Engineer: The target is HigA, a helix-turn-helix transcriptional regulator and antitoxin from Algoriphagus. The site is a helical surface and its neighbouring loops, and our binder is a nanobody.

Target: MDRDLPEVDPVEMIKIRMEDFGFNTTTLAKENGDKGTVSKVLNYKQSLSLAMIRKFSHLLKIPAERLIKEYPLKKAI

Starting binder: QVQLVESGGGLVQAGGSLRLSCAASGYTFSIAVMGWFRQAPGKEREGVAAMYLRIDLTLYADSVKGRFTISRDKGKNTVYLQMDSLKPEDTATYYCAAGERLSGYTPWRHWGQGTQVTVSS

The predicted pose of the binder on its target:
């Protein structure tokens, strides 16, 4: 079975599109409210909420099905 | 528009190393990702490694993790593939590819002509 490159997870997809559209954490947070929450999501410390999936799908033109996929969060050691 | 030129292919013995280079020229402002694909005779082309140029994201196929490293020159649109611990199954034509910002369904819009890598036992 041939292997392709691994699929990017939802956070990676958000980061790619932020760069494409010229968003940073601060400008993205204006549309989502809380900069602290956006930062935690982008650093794998908090999962995407359904509300965030809807907003980021709209703002960053990402199909919602790409953002609902499961992905691991960072654990404290 | 965008031209990709690979170099560095050749014949090497198993366990050896090669370094491939890919220089992008032309209208490169829109390029967001560069990567390497390979195709052996009678097989489908497969992705090997990719690097996003403006964010900290690299991707590797499972078959090459720990043996291959994608990198770039600072401030240039040249990417490299360092291939270590080469195996005969790495024998293939290696293609450089590039994807544009906000690409549609086919992110890998630009392709090089390919460079042959042959790994002998």

Analyst: Every structure and binding effect here comes from computation rather than experiment. Numbering runs sequentially along each chain, without an antibody scheme. Mutated residues are always the binder's, and the partners they touch are HigA's.

Engineer: The first mutant takes Ile55 to Val and Leu57 to Ile in CDR2, and Ser103 to Thr and Tyr105 to Phe in CDR3. Ile55 touches HigA's Lys15, Ile16 and Glu19, Leu57 touches Glu12 and Ile16, and the other two lack steady partners. How well does it bind?

Analyst: Better than before, by prediction, so it becomes the current lead. Phe105 settles against Met13, Arg17, Ile62 and Arg66, Thr103 grazes Arg17, and Val55 releases Lys15. The binder's Arg101 gains a salt bridge to HigA's Asp20. Losing the hydroxyl may let ring 105 enter a partly hydrophobic patch, though no mutation is isolated.

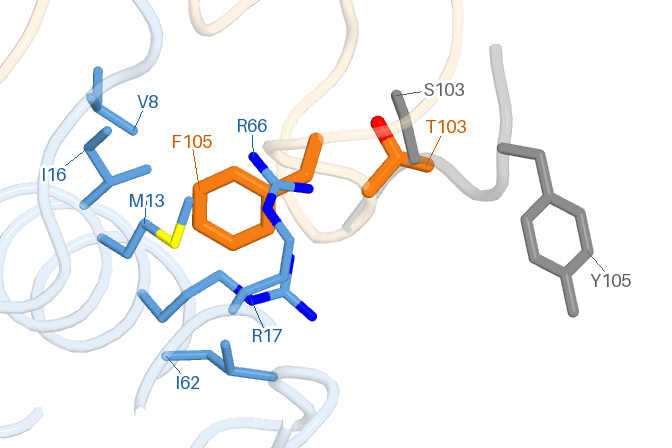
Tyr105 to Phe and Ser103 to Thr near HigA's Met13 and Arg17, with old side chains gray, new ones orange and target residues blue. Throughout, dashed lines are the polar contacts of just the one model drawn; some don't hold up in repeat predictions, and the text doesn't count them.

Engineer: Next are Ala32 to Gly in CDR1, Leu59 to Phe in CDR2, and Leu102 to Phe and Phe105 to Tyr in CDR3. Ala32 grazes Asp20, Leu59 meets Pro6 and Val8, and Leu102 meets Asp20 and Phe21. Does this sacrifice binding strength?

Analyst: Yes, predicted strength drops. Phe59 adds Glu7, but Phe102 loses Phe21 and Tyr105 leaves its patch. That fits a cost for burying a hydroxyl, although the other mutations may contribute.

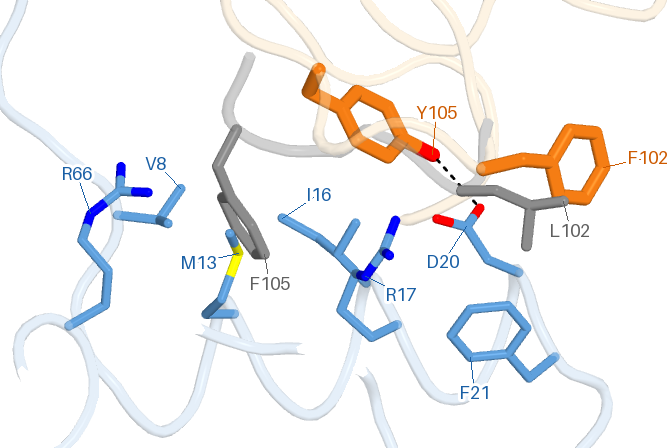
Phe105 to Tyr and Leu102 to Phe near HigA's Met13, Asp20 and Phe21.

Engineer: Take Arg54 to Asn, Ile57 to Tyr, Leu59 to Lys and Arg101 to Gly. Arg54 rests against Glu19, Ile57 against Glu12 and Ile16, and Arg101 hydrogen-bonds to the backbone of Glu19 and Asp20. Improvement or regression?

Analyst: A large predicted regression, with no reliable placement of the binder. Removing two arginines beside acidic residues plausibly hurts.

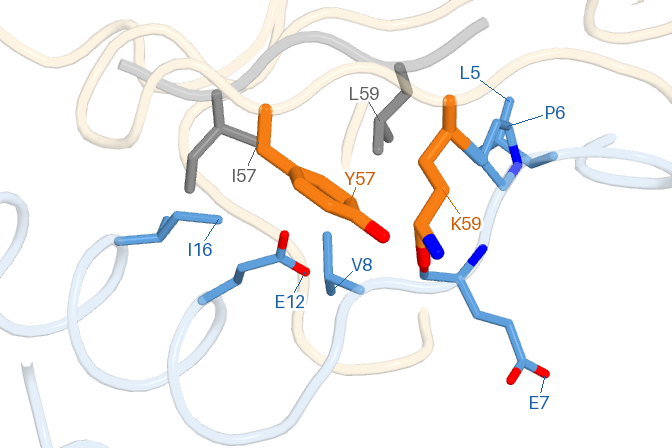
Leu59 to Lys and Ile57 to Tyr near HigA's Pro6, Val8 and Glu12.

Engineer: Now Ala50 to Trp, Val55 to Tyr, Arg101 to Lys and Phe105 to Val. Ala50, in CDR2, brushes Leu5, while Val55 lies against Ile16 and Glu19. Tell me plainly whether this helps or harms.

Analyst: It harms predicted binding greatly, and the pose is uncertain. Large rings could crowd the CDR2 face, while valine may be too short for Phe105's patch.

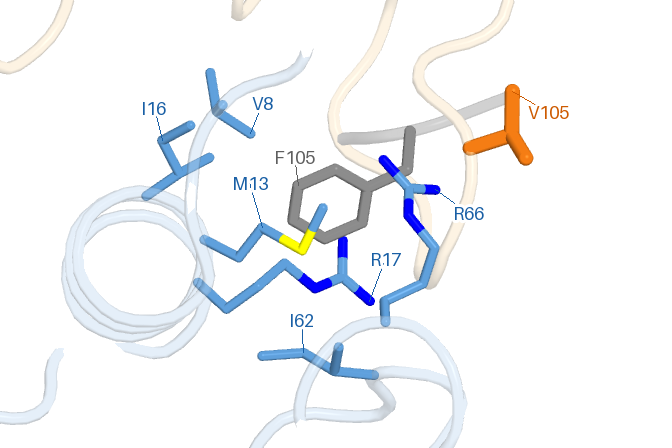
Phe105 to Val, overlaid on the lead's pose near HigA's Met13 and Ile62.

Engineer: Leu102 to Met and Thr103 to Ile replace the contact with Asp20 and Phe21 and the light touch on Arg17. Does this mutant bind more tightly or more loosely?

Analyst: Neither; it is expected to bind about as well, and the current lead stays. Met102 makes a backbone hydrogen bond to Arg17 and Ile103 reaches Lys61, while the binder's Phe105 loses Met13 and Ile62. Gains and losses may cancel.

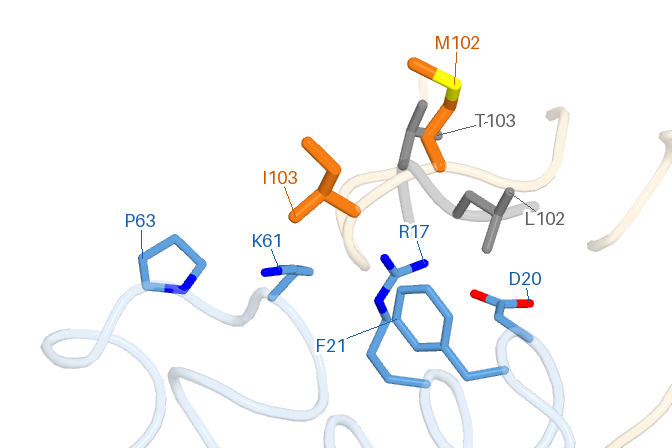
Leu102 to Met and Thr103 to Ile near HigA's Arg17, Phe21 and Lys61.

Engineer: How well does it bind after Leu59 to Tyr, beside Pro6 and Val8, and Leu102 to Phe, beside Asp20 and Phe21?

Analyst: Probably less well, the prediction says. Both rings keep those partners, and Tyr59 adds a hydrogen bond to Glu12. The binder's framework residues Phe37 and Glu44 lose HigA's Asp2 and Arg3, but the contacts give no clear explanation.

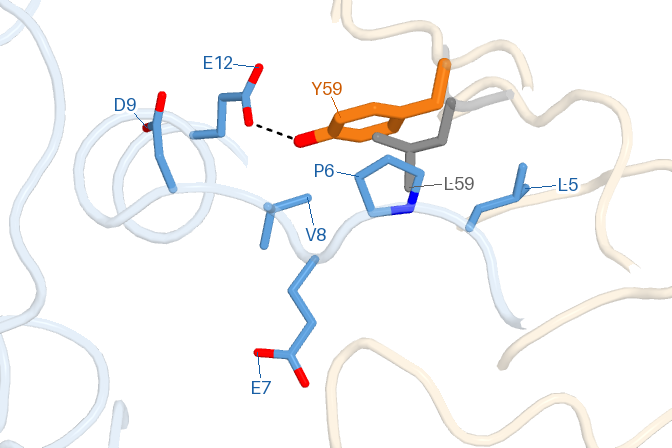
Leu59 to Tyr near HigA's Pro6, Val8 and Glu12.

Engineer: Does pairing Val55 to Leu, at Ile16 and Glu19, with Leu102 to Thr, at Asp20 and Phe21, sacrifice strength?

Analyst: Yes, computed strength falls sharply. Leu55 trades Glu19 for Lys15, Thr102 has no lasting contact, and the binder's Arg101 loses its hydrogen bond to Asp20's backbone. A short, polar residue at 102 may support this part of CDR3 poorly.

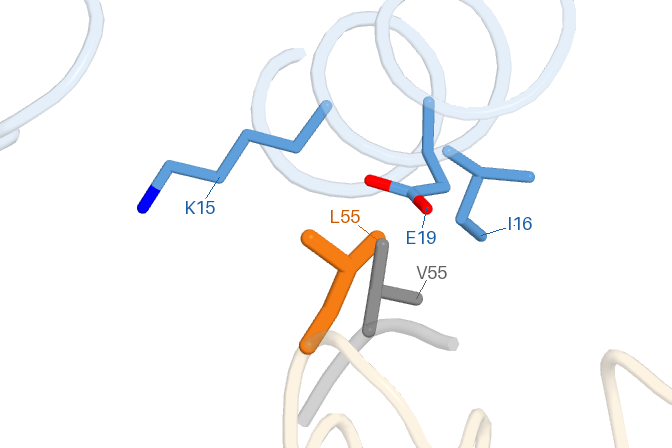
Val55 to Leu near HigA's Lys15, Ile16 and Glu19.

Engineer: Consider Val55 to Glu, Leu59 to Ile, Phe105 to Trp and Pro107 to Met. The first three touch HigA around Ile16, Val8 and Met13 respectively, while Pro107 in CDR3 has no partner. Is that an improvement or a regression?

Analyst: A large regression, as modelled. Ile59 adds Leu5, but Glu55 sits near the like-charged Asp20, and neither Trp105 nor Met107 holds a contact. Repulsion and an oversized ring are both plausible causes.

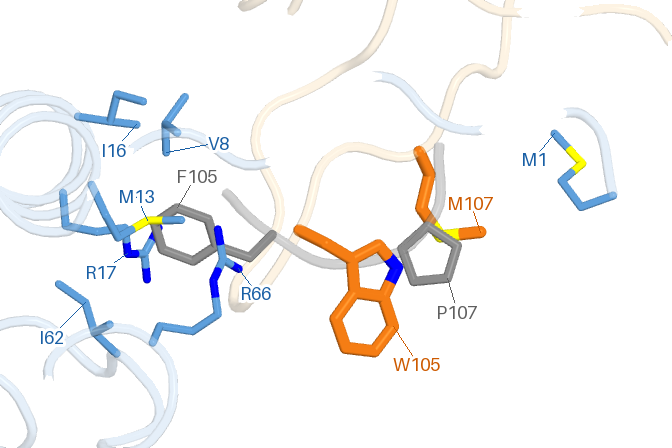
Phe105 to Trp and Pro107 to Met, with HigA's Met13, Arg17 and Ile62.

Engineer: Arg101 to Tyr and Phe105 to Tyr change the residues at the Asp20 salt bridge and the Met13 patch. Does that help or harm?

Analyst: It harms predicted binding. Tyr101 lies against Arg17 and Asp20 but cannot form a salt bridge, Tyr105 only skims Arg66, and the binder's Leu102 loses Asp20 and Phe21. Both CDR3 footholds seem to suffer.

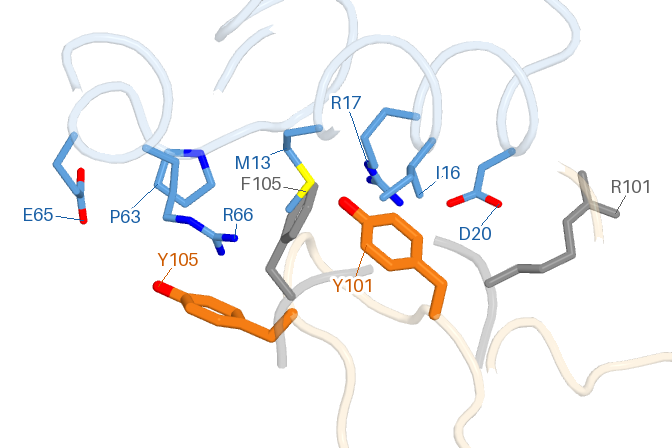
Phe105 to Tyr and Arg101 to Tyr near HigA's Arg17, Asp20 and Arg66.

Engineer: Next come Ile57 to Leu, Leu102 to Pro, Phe105 to Tyr and Trp108 to Tyr. The first three sit by Glu12, Phe21 and Met13 respectively, and Trp108 in CDR3 brushes Asp2. Tighter or looser than the current lead?

Analyst: Far looser, by prediction, with no dependable pose. Proline restricts the backbone and might distort CDR3, compounding any cost of the hydroxyl at 105.

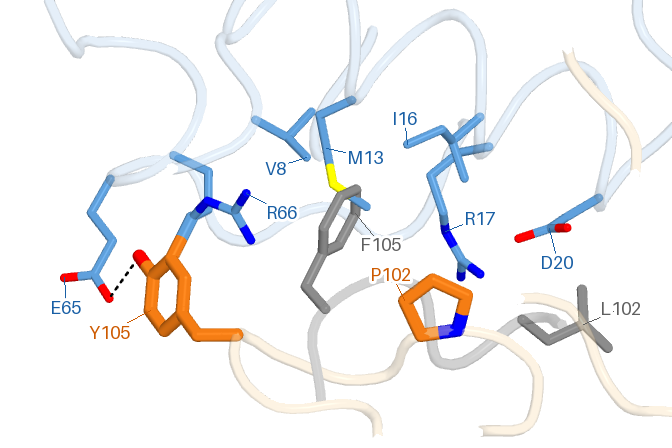
Phe105 to Tyr and Leu102 to Pro near HigA's Met13, Arg17 and Asp20.

Engineer: Ala32 to Leu, Ile57 to Asp, Leu102 to Asn and Phe105 to Asp alter side chains facing HigA from Glu12 to Phe21. How well does this mutant bind?

Analyst: It is expected to bind far less well, and its position is unresolved. Three hydrophobic contacts become polar or negative, which probably suits this acidic helix and its nonpolar patches poorly.

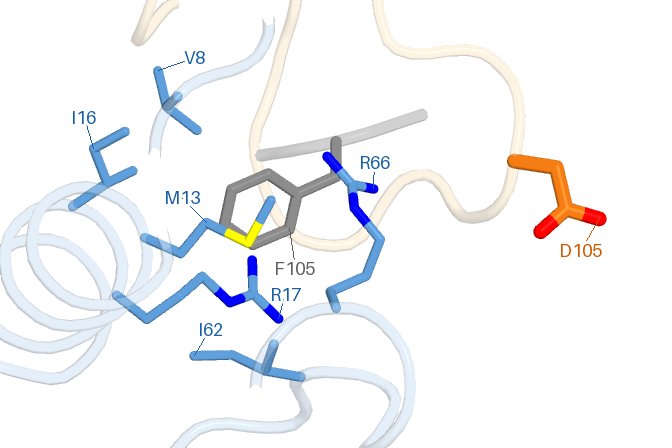
Phe105 to Asp, overlaid on the lead's pose near HigA's Met13 and Ile16.

Engineer: Within CDR2, Tyr52 touches Ile16, Ile57 touches Glu12 and Ile16, and Leu59 touches Pro6 and Val8. Do Tyr52 to Phe, Ile57 to Leu and Leu59 to Val, together with Pro107 to Asn, sacrifice strength?

Analyst: Yes, modelled strength declines. Phe52 and Leu57 keep their partners and Asn107 has none, but Val59 only grazes Leu5, Pro6 and Val8. The binder's Phe105 also loses Ile62. Shorter reach at 59 is one possible cause.

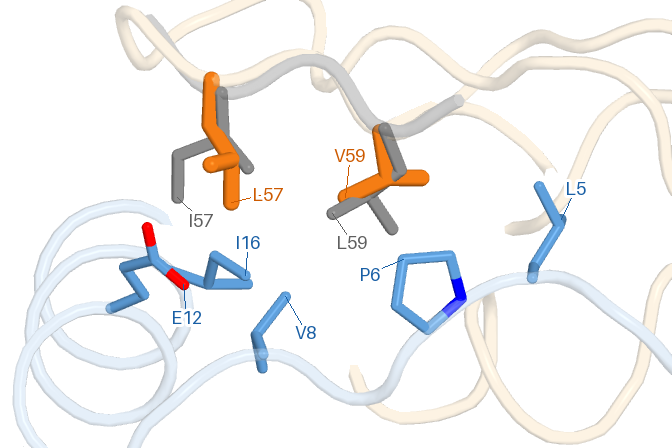
Ile57 to Leu and Leu59 to Val near HigA's Pro6, Val8 and Ile16.

Engineer: What about Ala50 to Gly, Arg101 to Lys, Leu102 to Tyr and Thr103 to Ala? Arg101 and Leu102 hold Asp20, while Ala50 brushes Leu5 and Thr103 brushes Arg17. Improvement or regression?

Analyst: Neither; it is predicted to be on par, so the current lead stays. Lys101 touches Asp20 without arginine's salt bridge or hydrogen bonds. Tyr102 keeps Asp20 and Phe21 and hydrogen-bonds to Asp20's backbone, which may compensate.

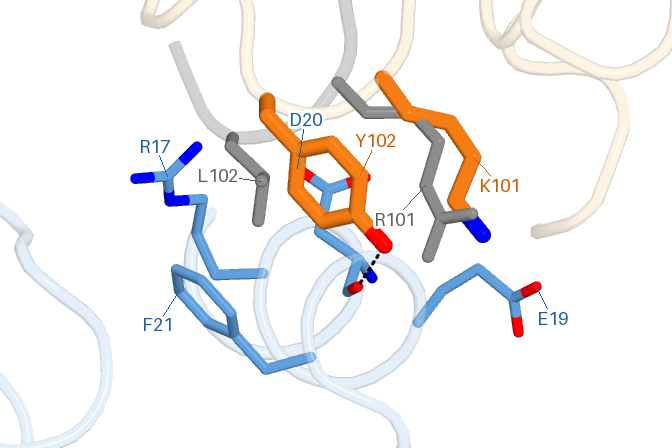
Leu102 to Tyr and Arg101 to Lys near HigA's Glu19, Asp20 and Phe21.

Engineer: Ala50 to Gln, Tyr52 to His, Arg54 to Ile and Phe105 to Leu change the contacts with Leu5, Ile16, Glu19 and the Met13 patch. Plainly, help or harm?

Analyst: Severe harm to computed binding, without a trustworthy pose. Losing the positive charge by Glu19 and the ring at 105 could both matter, but their effects cannot be separated.

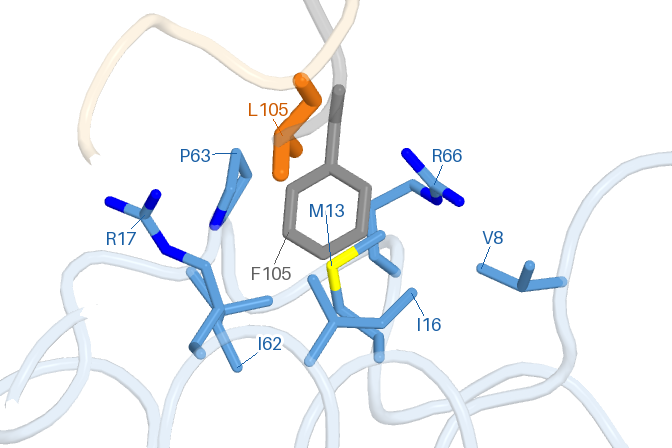
Phe105 to Leu near HigA's Met13, Arg17 and Ile62.

Engineer: Then take Tyr52 to Gly, Arg54 to Pro, Leu59 to Asp and Leu102 to Phe, whose present partners include Ile16, Glu19, Val8 and Phe21 respectively. Is binding tighter or looser?

Analyst: Much looser in the prediction, which settles on no clear arrangement. Glycine and proline may reshape CDR2, and aspartate would put a charge against nonpolar residues.

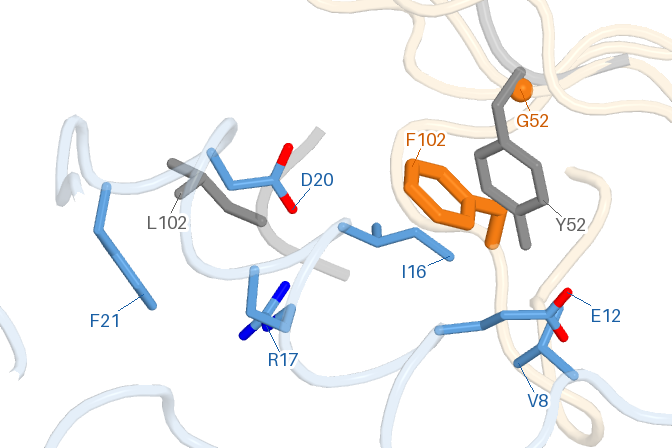
Leu102 to Phe and Tyr52 to Gly, overlaid on the lead's pose near HigA's Ile16 and Phe21.

Engineer: Val55 spans Ile16 and Glu19, and Gly104 in CDR3 lightly touches Arg17. After Val55 to Ala and Gly104 to Lys, how well does it bind?

Analyst: Probably less well, as modelled. Ala55 keeps only Ile16, Lys104 finds no partner, and the binder's Arg101 loses its salt bridge to Asp20. Alanine may be too small, or the loop may need glycine's flexibility.

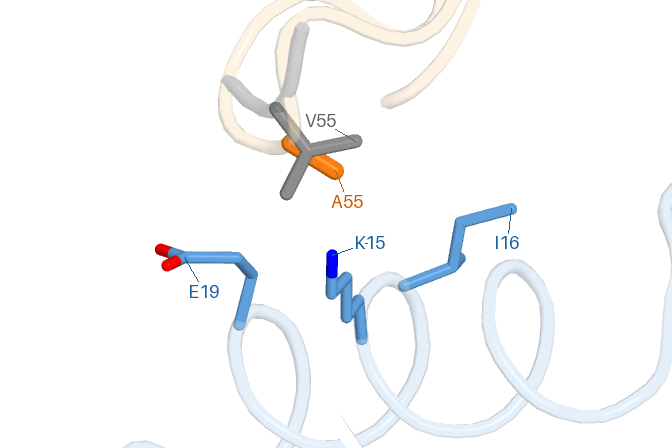
Val55 to Ala near HigA's Lys15, Ile16 and Glu19.

Engineer: Thr106 to Ser and Pro107 to Ser change CDR3 residues with no steady hold on HigA. Do they sacrifice strength?

Analyst: No, predicted strength improves, and this becomes the current lead. Neither serine engages HigA, but the binder's Thr103 gains a backbone hydrogen bond to Arg17 and its Phe105 gains Ile16. A more pliable loop may seat them better. Framework contacts with HigA's Asp2 and Arg3 disappear, suggesting those particular contacts are dispensable.

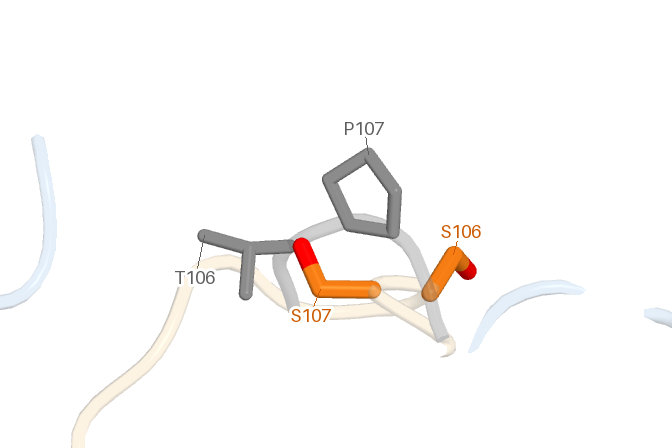
Thr106 to Ser and Pro107 to Ser, with no target residue close enough to be drawn.

Engineer: From that lead, take Tyr52 to Met and Val55 to Trp. Both old residues touch Ile16, and Val55 also meets Glu19. Improvement or regression?

Analyst: A large computed regression, leaving the binding geometry in doubt. Tryptophan may be too bulky at 55, as tyrosine may be, though losing the ring at 52 could also matter.

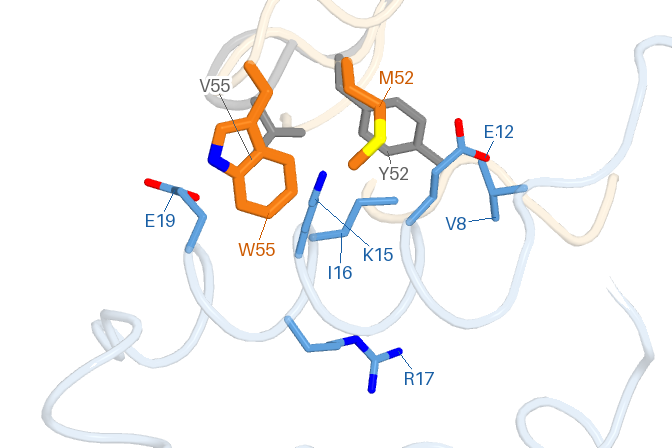
Val55 to Trp and Tyr52 to Met, overlaid on the lead's pose near HigA's Ile16 and Glu19.

Engineer: Arg101 holds Glu19 and Asp20, and Phe105 now contacts Val8, Met13, Ile16, Arg17 and Ile62. Do Arg101 to Asn and Phe105 to Tyr help or harm?

Analyst: They greatly harm predicted binding. The pose shifts, Asn101 only skims the helix, and Tyr105 leaves the patch to hydrogen-bond with Arg66. The binder's Leu102 loses Asp20 and Phe21. Weakening both footholds probably lets CDR3 slip.

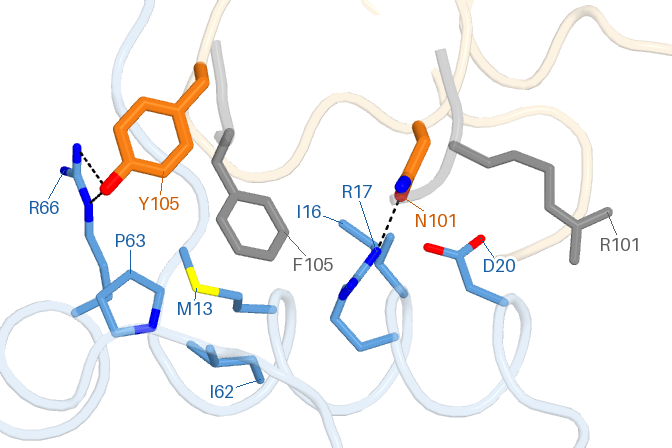
Phe105 to Tyr and Arg101 to Asn near HigA's Arg17, Asp20 and Arg66.

Engineer: Which design comes out best overall?

Analyst: The one carrying Ile55 to Val, Leu57 to Ile, Ser103 to Thr, Tyr105 to Phe, Thr106 to Ser and Pro107 to Ser. Its predicted binding is far better than the starting design's, with moderate confidence in the interface.

Final binder: QVQLVESGGGLVQAGGSLRLSCAASGYTFSIAVMGWFRQAPGKEREGVAAMYLRVDITLYADSVKGRFTISRDKGKNTVYLQMDSLKPEDTATYYCAAGERLTGFSSWRHWGQGTQVTVSS

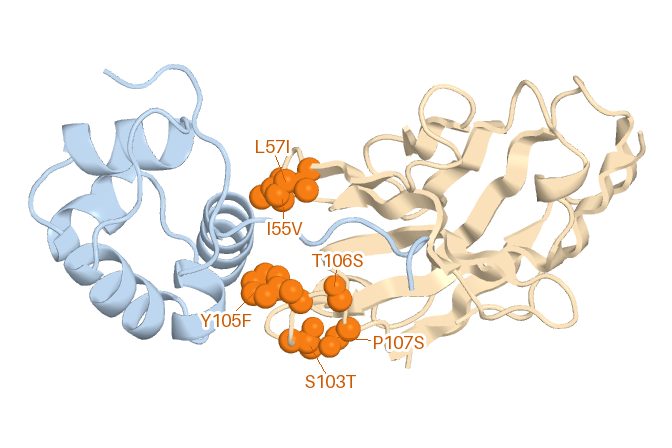
The final complex, with HigA pale blue, the binder pale orange and side chains that differ from the start as orange spheres.

Engineer: What does this target want from a binder?

Analyst: Every mutant combines changes, so single-position preferences are inferences. In CDR3, the predictions favor Phe105 against HigA's patch around Met13, Ile16 and Ile62, Arg101 at Glu19 and Asp20, and Leu102 against Asp20 and Phe21. Met or Tyr at 102 and Lys at 101 appear tolerable in some combinations. Serines at 106 and 107 seem to help indirectly.

In CDR2, they favor Tyr52 and the compact hydrophobic Val55 and Ile57 around HigA's Ile16, with Arg54 by Glu19 and Leu59 reaching Val8. They argue against negative charges facing the acidic helix, large rings at 55, short polar residues or proline at 102, and replacing Phe105, even with tyrosine.